# Nanobody design against septation protein SpoVG

The target is septation protein SpoVG from unclassified Candidatus Omnitrophota.

Target sequence: MIEVVRLFKCEGEGNIKAYADVQVAGEVIIKGLRVIAGESGLFVGMPANKSKKDGKYYDIVIFQGDSKKILEDAVLTAYKAE

Starting nanobody, numbered sequentially along the chain: EVQLVESGGGLVRAGGSLRLSCAASLRGFSIVILGMGWFRQDPGKEREFVAAIKRFSGRTSYPDSVKGRFTISKDNARNAVYLQMNNLKPEDTAVYYCAVRGYNPLRGRIPIYWGQGTQVTVSS

In silico complex, binder last:
């Protein structure tokens, strides 16, 4: 079970349009998901760390199987409704 | 299934106040609550929008007929919405319905879920 528990839209012209927090299984809150405007439309960025070795971002939370799609659909639907 | 439990209706004299409450119970499935609100309906008339509040921003919306007299508020932790009705008039007499606008990811739709309604009667 994935529930959006917080969402706030960013002001300004950057590609990050909103931040969201989700609750998983009624127990775990994952904070700092991002609604991002990409070239092919909106998508959801997972919390990530920047590696000092190569300067790239690596997700620190991974949803597997259909859960990733369910999370993205939930967050993007909430974003569009606000 | 979404169950909506309304309370707070009753009989009040013109100029009086009432506070309606509604809590949503989400059983056995995931929905994303997008907003909650109140509608009202007299027998033989169409259902009329009364108030709405967005789930996250808390932005509210009211028609001119109740603006300044009615206030919607929410408690997201309890999946609850409230309607404070002040300076009530006989024309506010109606059945008041709680509504939840929710995204159902299993169906890919944004239905509105309705409560059973609570009677508000304003006497002169």
């Amino acid at each position: 079970m994935i529930e959006v528990v917080r969402l706030f839209k960013c002001e300004g012209e950057g590609n990050i349009k909103a931040y969201a927090d989700v609750q998983v299984a009624g127990e775990v809150i994952i904070k700092g998901l991002r609604v991002i405007a990409g070239e092919s439309g909106l998508f959801v960025g997972m919390p990530a760390n920047k590696s000092k070795k190569d300067g790239k971002y690596y997700d620190i939370v991974i949803f597997q199987g259909d859960s990733k799609k369910i999370l993205e659909d939930a967050v993007l639907t909430a974003y569009k409704a606000e | 299934e979404v169950q909506l439990v309304e309370s707070g209706g009753g009989l009040v004299r013109a100029g009086g106040s009432l506070r309606l409450s509604c809590a949503a119970s989400l059983r056995g499935f995931s929905i994303v609550i997008l907003g909650m609100g109140w509608f009202r309906q007299d027998p033989g008339k169409e259902r009329e929008f009364v108030a709405a509040i967005k789930r996250f921003s808390g932005r509210t919306s009211y028609p001119d007929s109740v603006k300044g007299r009615f206030t919607i508020s929410k408690d997201n932790a309890r999946n609850a919405v409230y309607l404070q009705m002040n300076n009530l008039k006989p024309e506010d007499t109606a059945v008041y319905y709680c509504a939840v606008r929710g995204y159902n990811p299993l169906r890919g739709r944004i239905p509105i879920y309705w409560g059973q309604g609570t009677q508000v009667t304003v006497s002169s």

All structures and changes in binding described here come from calculation, not experiment.

## CDR1 and its neighbors at the interface

How do the binder replacements Ser30Val and Lys54Asn compare with the starting design?

Result: The variant underperforms in silico, so the start remains the baseline, the best design so far. Ser30 only grazes target Met1, but Lys54 hydrogen-bonds to the backbone of target Ala81 and rests against Glu82. The shorter asparagine may not reach, although the variant's placement is too uncertain to tell.

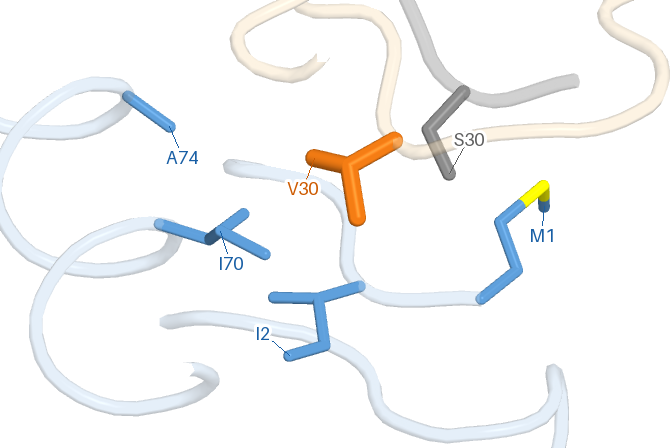
Ser30Val near target Met1, Ile2, Ile70 and Ala74, with the old side chain gray, the new one orange and target residues blue. Only one of the repeated predictions is pictured each time, with dashes for its possible hydrogen bonds; only those that persist from model to model count as bonds in the text.

What happens with Val32Ser, Leu34Tyr, Arg59Gln and Tyr103Asp?

Result: The calculation strongly disfavors them, and no reliable pose emerges. In the baseline, Val32 meets target Val4, Leu34 covers Ala78 and Ala81, and Tyr103 lies on Asp73, Ala74 and Thr77. Three packing sites change at once, and Asp103 might also repel target Asp73.

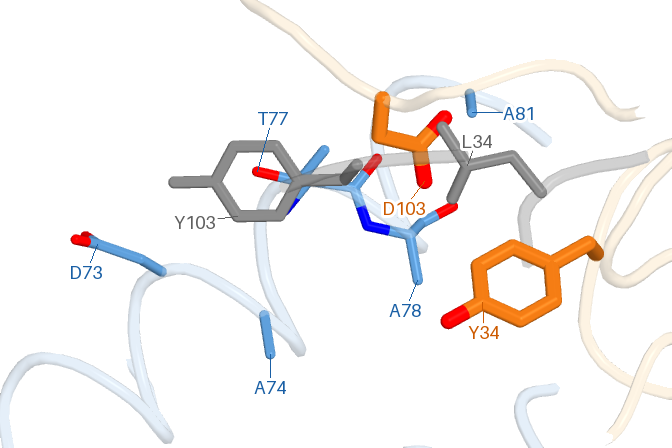
Leu34Tyr and Tyr103Asp, overlaid on the baseline pose, with target Asp73, Ala74, Thr77, Ala78 and Ala81.

How do Ser30Thr and Arg101Gly fare?

Result: They underperform in silico. The original residues only brush target Met1 and Ala81, respectively, so contacts explain little. Glycine might loosen CDR3.

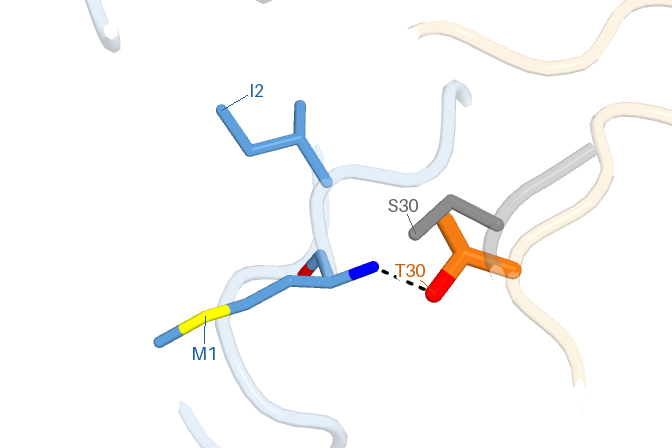
Ser30Thr beside target Met1 and Ile2.

What about Ser30Asp, Phe56Tyr, Arg101Pro and Tyr103Asp?

Result: The set is heavily disfavored by the calculation. Binder Phe56 normally packs against the target strand from Val4 to Leu7 and against Glu82, while Tyr103 covers the helix. Both change, and without a dependable pose neither can be singled out.

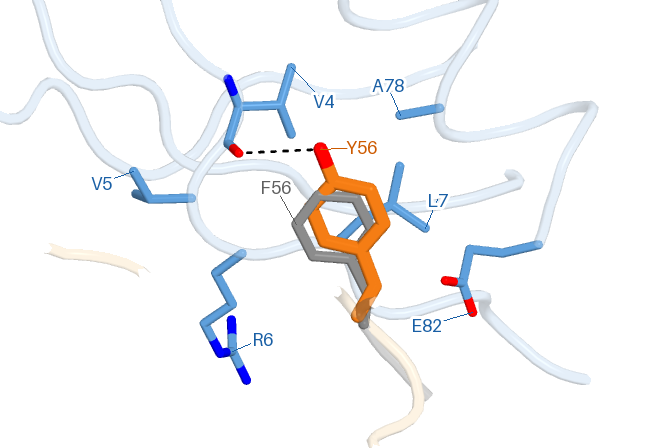
Phe56Tyr with target Val4 to Leu7, Ala78 and Glu82.

What is the effect of Ser30Gly and Leu34Ile?

Result: The pair underperforms in silico, with uncertain docking. Isoleucine is as hydrophobic as leucine but branches nearer the backbone, which may fit target Ala78 and Ala81 less well. Glycine could also unsettle CDR1.

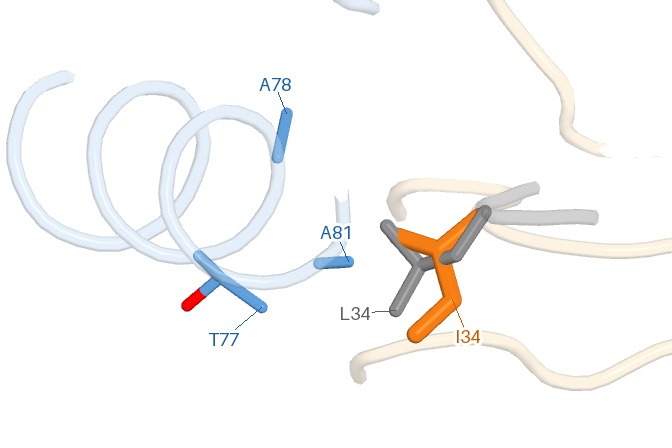
Leu34Ile facing target Thr77, Ala78 and Ala81.

## CDR2, the target strand and the adjoining helix

How does the binder respond to Lys54His and Phe56Lys?

Result: The calculation disfavors this variant by a wide margin. Its contacts cannot be assigned, but histidine may miss Lys54's bond to target Ala81. Lys56 also trades a flat ring for a positive charge near target Arg6.

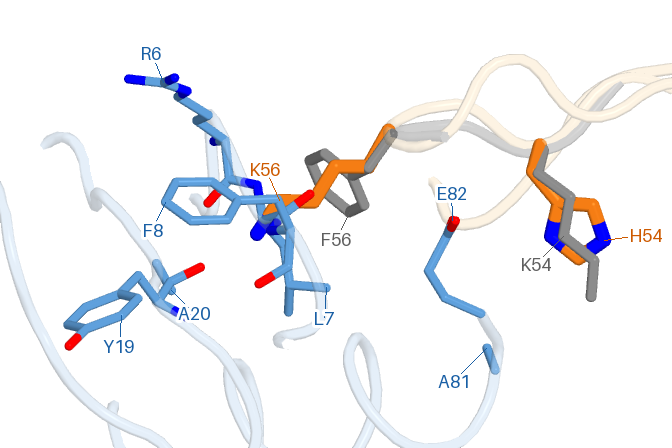
Phe56Lys and Lys54His, overlaid on the baseline pose, with target Arg6, Leu7, Phe8, Tyr19, Ala20, Ala81 and Glu82.

What follows from Phe56Trp and Ser57Ala?

Result: The variant underperforms badly in silico and finds no convincing pose. Ser57 hydrogen-bonds to target Glu82 through both backbone and side chain, and alanine lacks the hydroxyl. Tryptophan may also be too bulky against the strand.

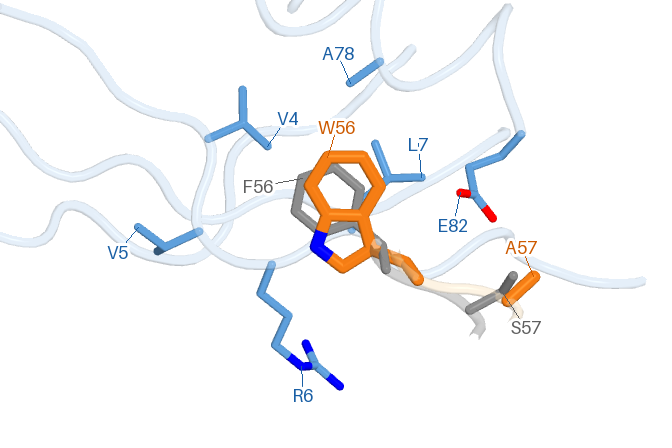
Phe56Trp and Ser57Ala near target Val4 to Leu7, Ala78 and Glu82.

How do Phe56Tyr and Tyr103Trp perform together?

Result: They are strongly disfavored by the calculation. Both positions stay aromatic, yet the pose becomes unreliable. Tryptophan may fit target Asp73, Ala74 and Thr77 poorly, though the two replacements are not separated here.

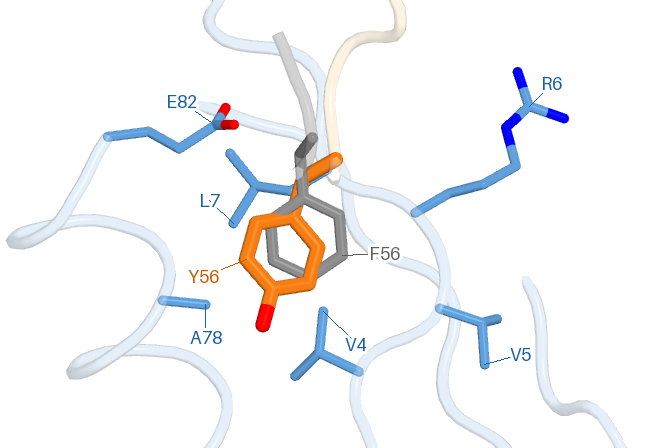
Phe56Tyr against target Val4 to Leu7, Ala78 and Glu82.

What do Arg55Tyr and Tyr103His do?

Result: This variant underperforms in silico, and its placement is unclear. Tyrosine cannot reproduce Arg55's salt bridge to target Glu3, and histidine offers the helix a smaller, more polar ring. Either could matter.

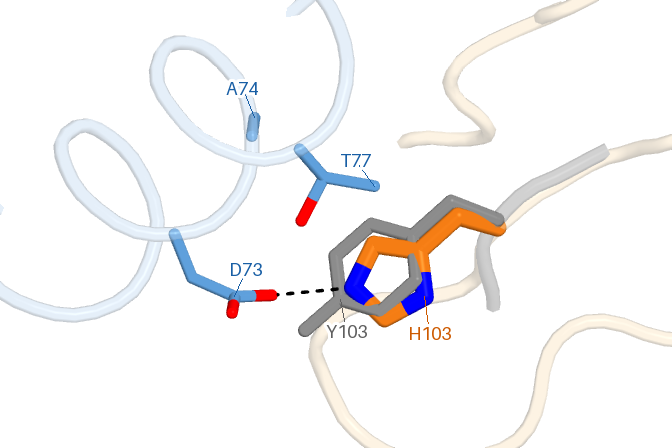
Tyr103His beside target Asp73, Ala74 and Thr77.

Where do Ser30Tyr, Leu34Trp, Arg55Phe and Phe56Val leave the design?

Result: It underperforms severely in silico, with no trustworthy pose. Tryptophan may crowd target Ala78 and Ala81, valine would cover less of the strand, and phenylalanine cannot pair with Glu3. Adding hydrophobic bulk does not ensure a fit.

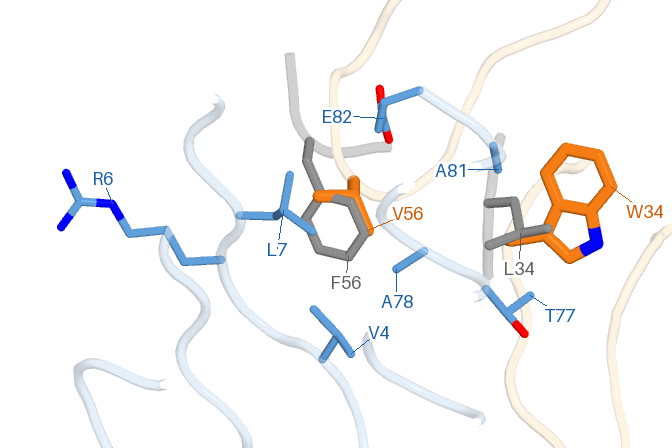
Phe56Val and Leu34Trp with target Val4, Arg6, Leu7, Thr77, Ala78, Ala81 and Glu82.

What comes of Ser57Arg and Ile110Val?

Result: The calculation sharply disfavors the pair, leaving the pose in doubt. Ile110 only skims target Thr77, so Ser57 is the likelier cause. Arginine complements target Glu82 in charge but may be too long to replace serine's close hydrogen bond.

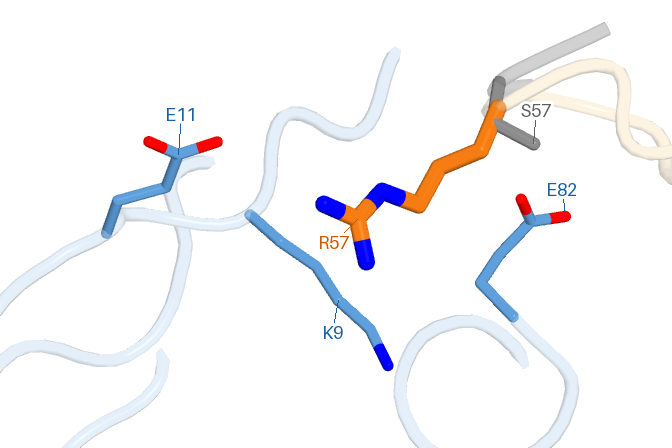
Ser57Arg near target Lys9, Glu11 and Glu82.

## CDR3 and the loops around it

How do Phe29Ser and Pro105Met compare with the baseline?

Result: They outperform it in silico, and both carry forward. Position 29 grazes target Met1 before and after. Pro105 has no steady contact, whereas Met105 lightly touches target Ile2, Ile70 and Ala74. Its long, flexible side chain plausibly suits this nonpolar patch, though Ser29 may share the credit.

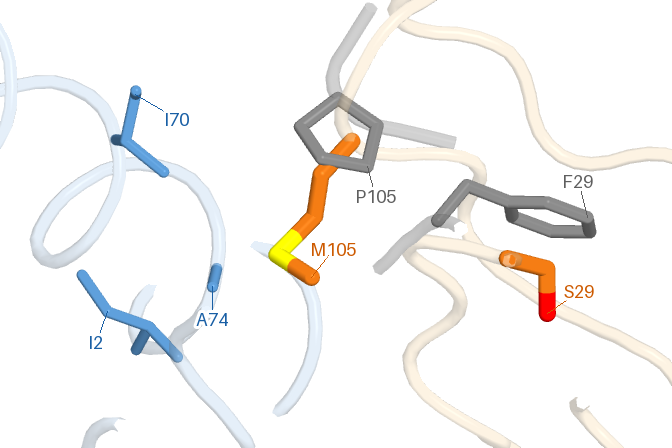
Pro105Met and Phe29Ser with target Ile2, Ile70 and Ala74.

What happens with Phe56Tyr and Arg109Glu?

Result: The calculation favors this variant, which becomes the baseline. Tyr56 adds a hydrogen bond to the backbone of target Val4 and packs on Ala78 in place of Val5, keeping its other contacts. Position 109 has no steady contact either way. The hydroxyl is a plausible source of the gain, and the earlier Tyr56 variants may have suffered from their other replacements, since both also changed Tyr103.

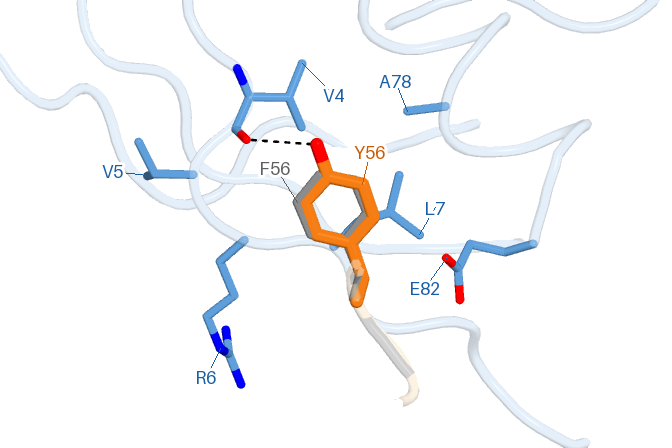
Phe56Tyr among target Val4 to Leu7, Ala78 and Glu82.

How do Gly35Ala and Arg55Tyr fare?

Result: They underperform greatly in silico, without a reliable pose. Gly35 has no steady target contact, and Arg55 now bonds to target Glu82 through its backbone, as tyrosine could in principle. The contacts leave this loss unexplained, although positive charge may help near the target's acidic residues.

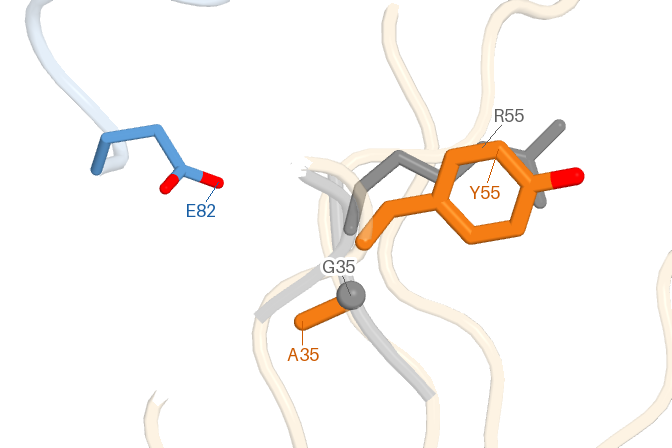
Arg55Tyr and Gly35Ala, overlaid on the baseline pose, with target Glu82.

## CDR1 and the strand-facing position 56

What is the effect of Ser30Val, Ile31Arg, Lys54Gly and Tyr56Phe?

Result: The set is strongly disfavored by the calculation, and docking is uncertain. Positions 30 and 31 have no steady target contacts in the baseline. The others remove the groups that hydrogen-bond to the target backbone at Ala81 and Val4, a likely cost.

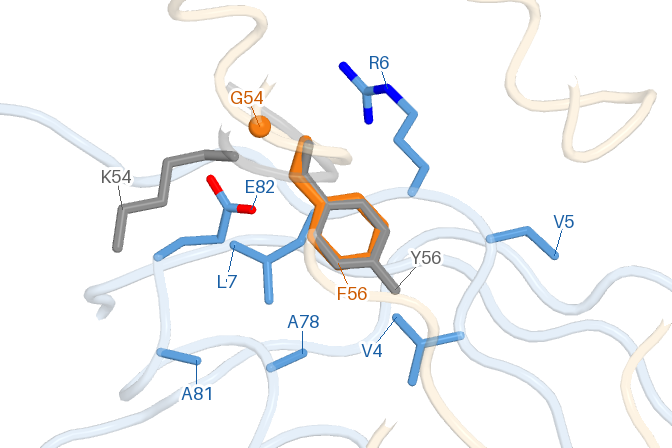
Tyr56Phe and Lys54Gly with target Val4 to Leu7, Ala78, Ala81 and Glu82.

What about Gly28Lys, Ser30Val, Gly35Ala and Pro111Ser?

Result: The variant outperforms the baseline in silico and replaces it. None of these positions steadily contacts the target, before or after. Elsewhere, Met105 settles against target Ile70 while Val32 leaves Val4, suggesting an indirect effect on loop shape. Val30 and Ala35 appeared in earlier losses, so those may reflect their partners or the different background.

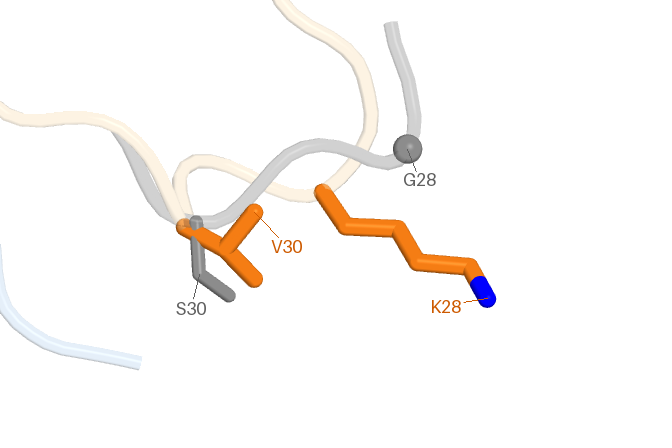
Ser30Val and Gly28Lys, with no target residue close enough to draw.

How does the design respond to Lys28Gly, Ser29Arg, Tyr56Asn and Tyr103Ser?

Result: The calculation heavily disfavors it and gives no dependable pose. Positions 28 and 29 have little target contact to lose. The small polar residues at 56 and 103 probably cannot replace the rings covering the target's strand and helix.

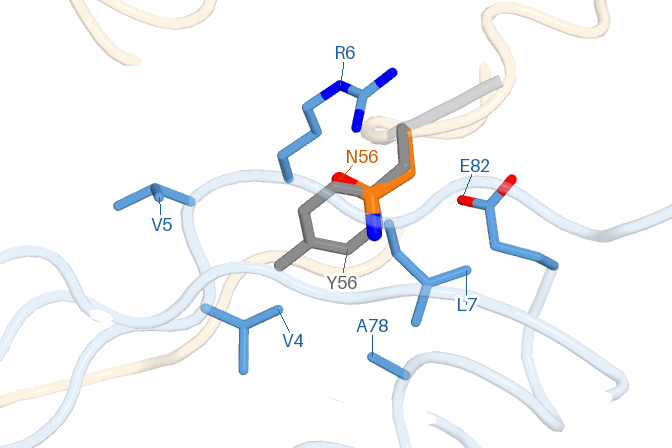
Tyr56Asn, overlaid on the baseline pose, with target Val4 to Leu7, Ala78 and Glu82.

What follows from Ser29Leu, Ala35Gly, Tyr56Phe and Met105Pro?

Result: The variant underperforms markedly in silico, though it still docks. Phe56 regains target Val5 but loses Ala78 and the hydrogen bond to Val4. Pro105 merely brushes Ile70, where methionine packs on Ile70 and Ala74. Leu29 loses the faint Met1 contact, and Val32 returns to Val4. This fits a role for Tyr56 and Met105 without isolating either.

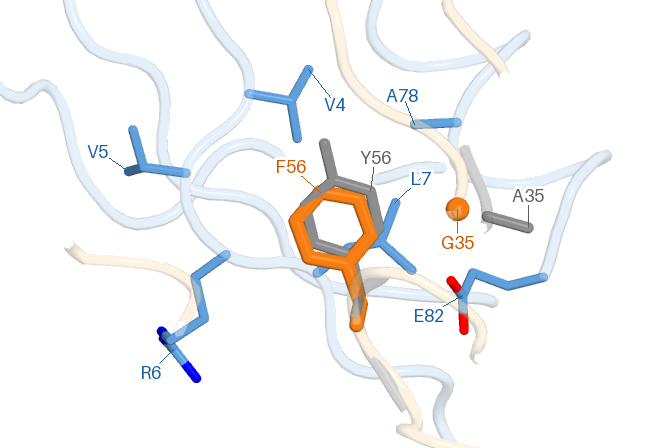
Tyr56Phe and Ala35Gly with target Val4 to Leu7, Ala78 and Glu82.

## The whole interface

The best design carries Gly28Lys, Phe29Ser, Ser30Val, Gly35Ala, Phe56Tyr, Pro105Met, Arg109Glu and Pro111Ser. It far outperforms the start in silico, and its interface is confidently predicted.

Final sequence: EVQLVESGGGLVRAGGSLRLSCAASLRKSVIVILAMGWFRQDPGKEREFVAAIKRYSGRTSYPDSVKGRFTISKDNARNAVYLQMNNLKPEDTAVYYCAVRGYNMLRGEISIYWGQGTQVTVSS

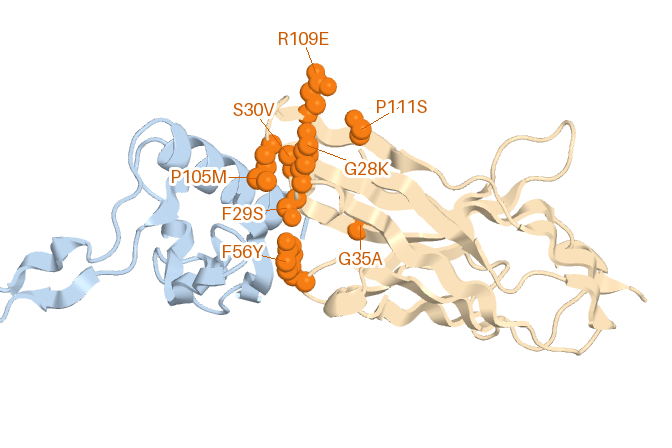
The final complex, with the target pale blue, the binder pale orange and side chains that differ from the start as orange spheres.

Against the target strand, the predictions favor tyrosine at binder position 56, with a ring for packing and a hydroxyl for the Val4 backbone. Around it, they favor Lys54 reaching the backbone of target Ala81, Arg55 bonding to Glu82 through its backbone, and a small, hydroxyl-bearing Ser57 also holding Glu82.

Along the target helix, they favor aliphatic Leu34 over Thr77, Ala78 and Ala81, and aromatic Tyr103 over Asp73, Ala74 and Thr77. Flexible, nonpolar Met105 covers Ile70 and Ala74, while Ile110 adds packing on Thr77.

Because replacements always came in groups, the cautions are inferences. The predictions argue against tryptophan at binder positions 34, 56 or 103, small or charged residues at 56 or 103, aromatics at 55, and giving up the side-chain hydrogen bonds of Lys54 and Ser57.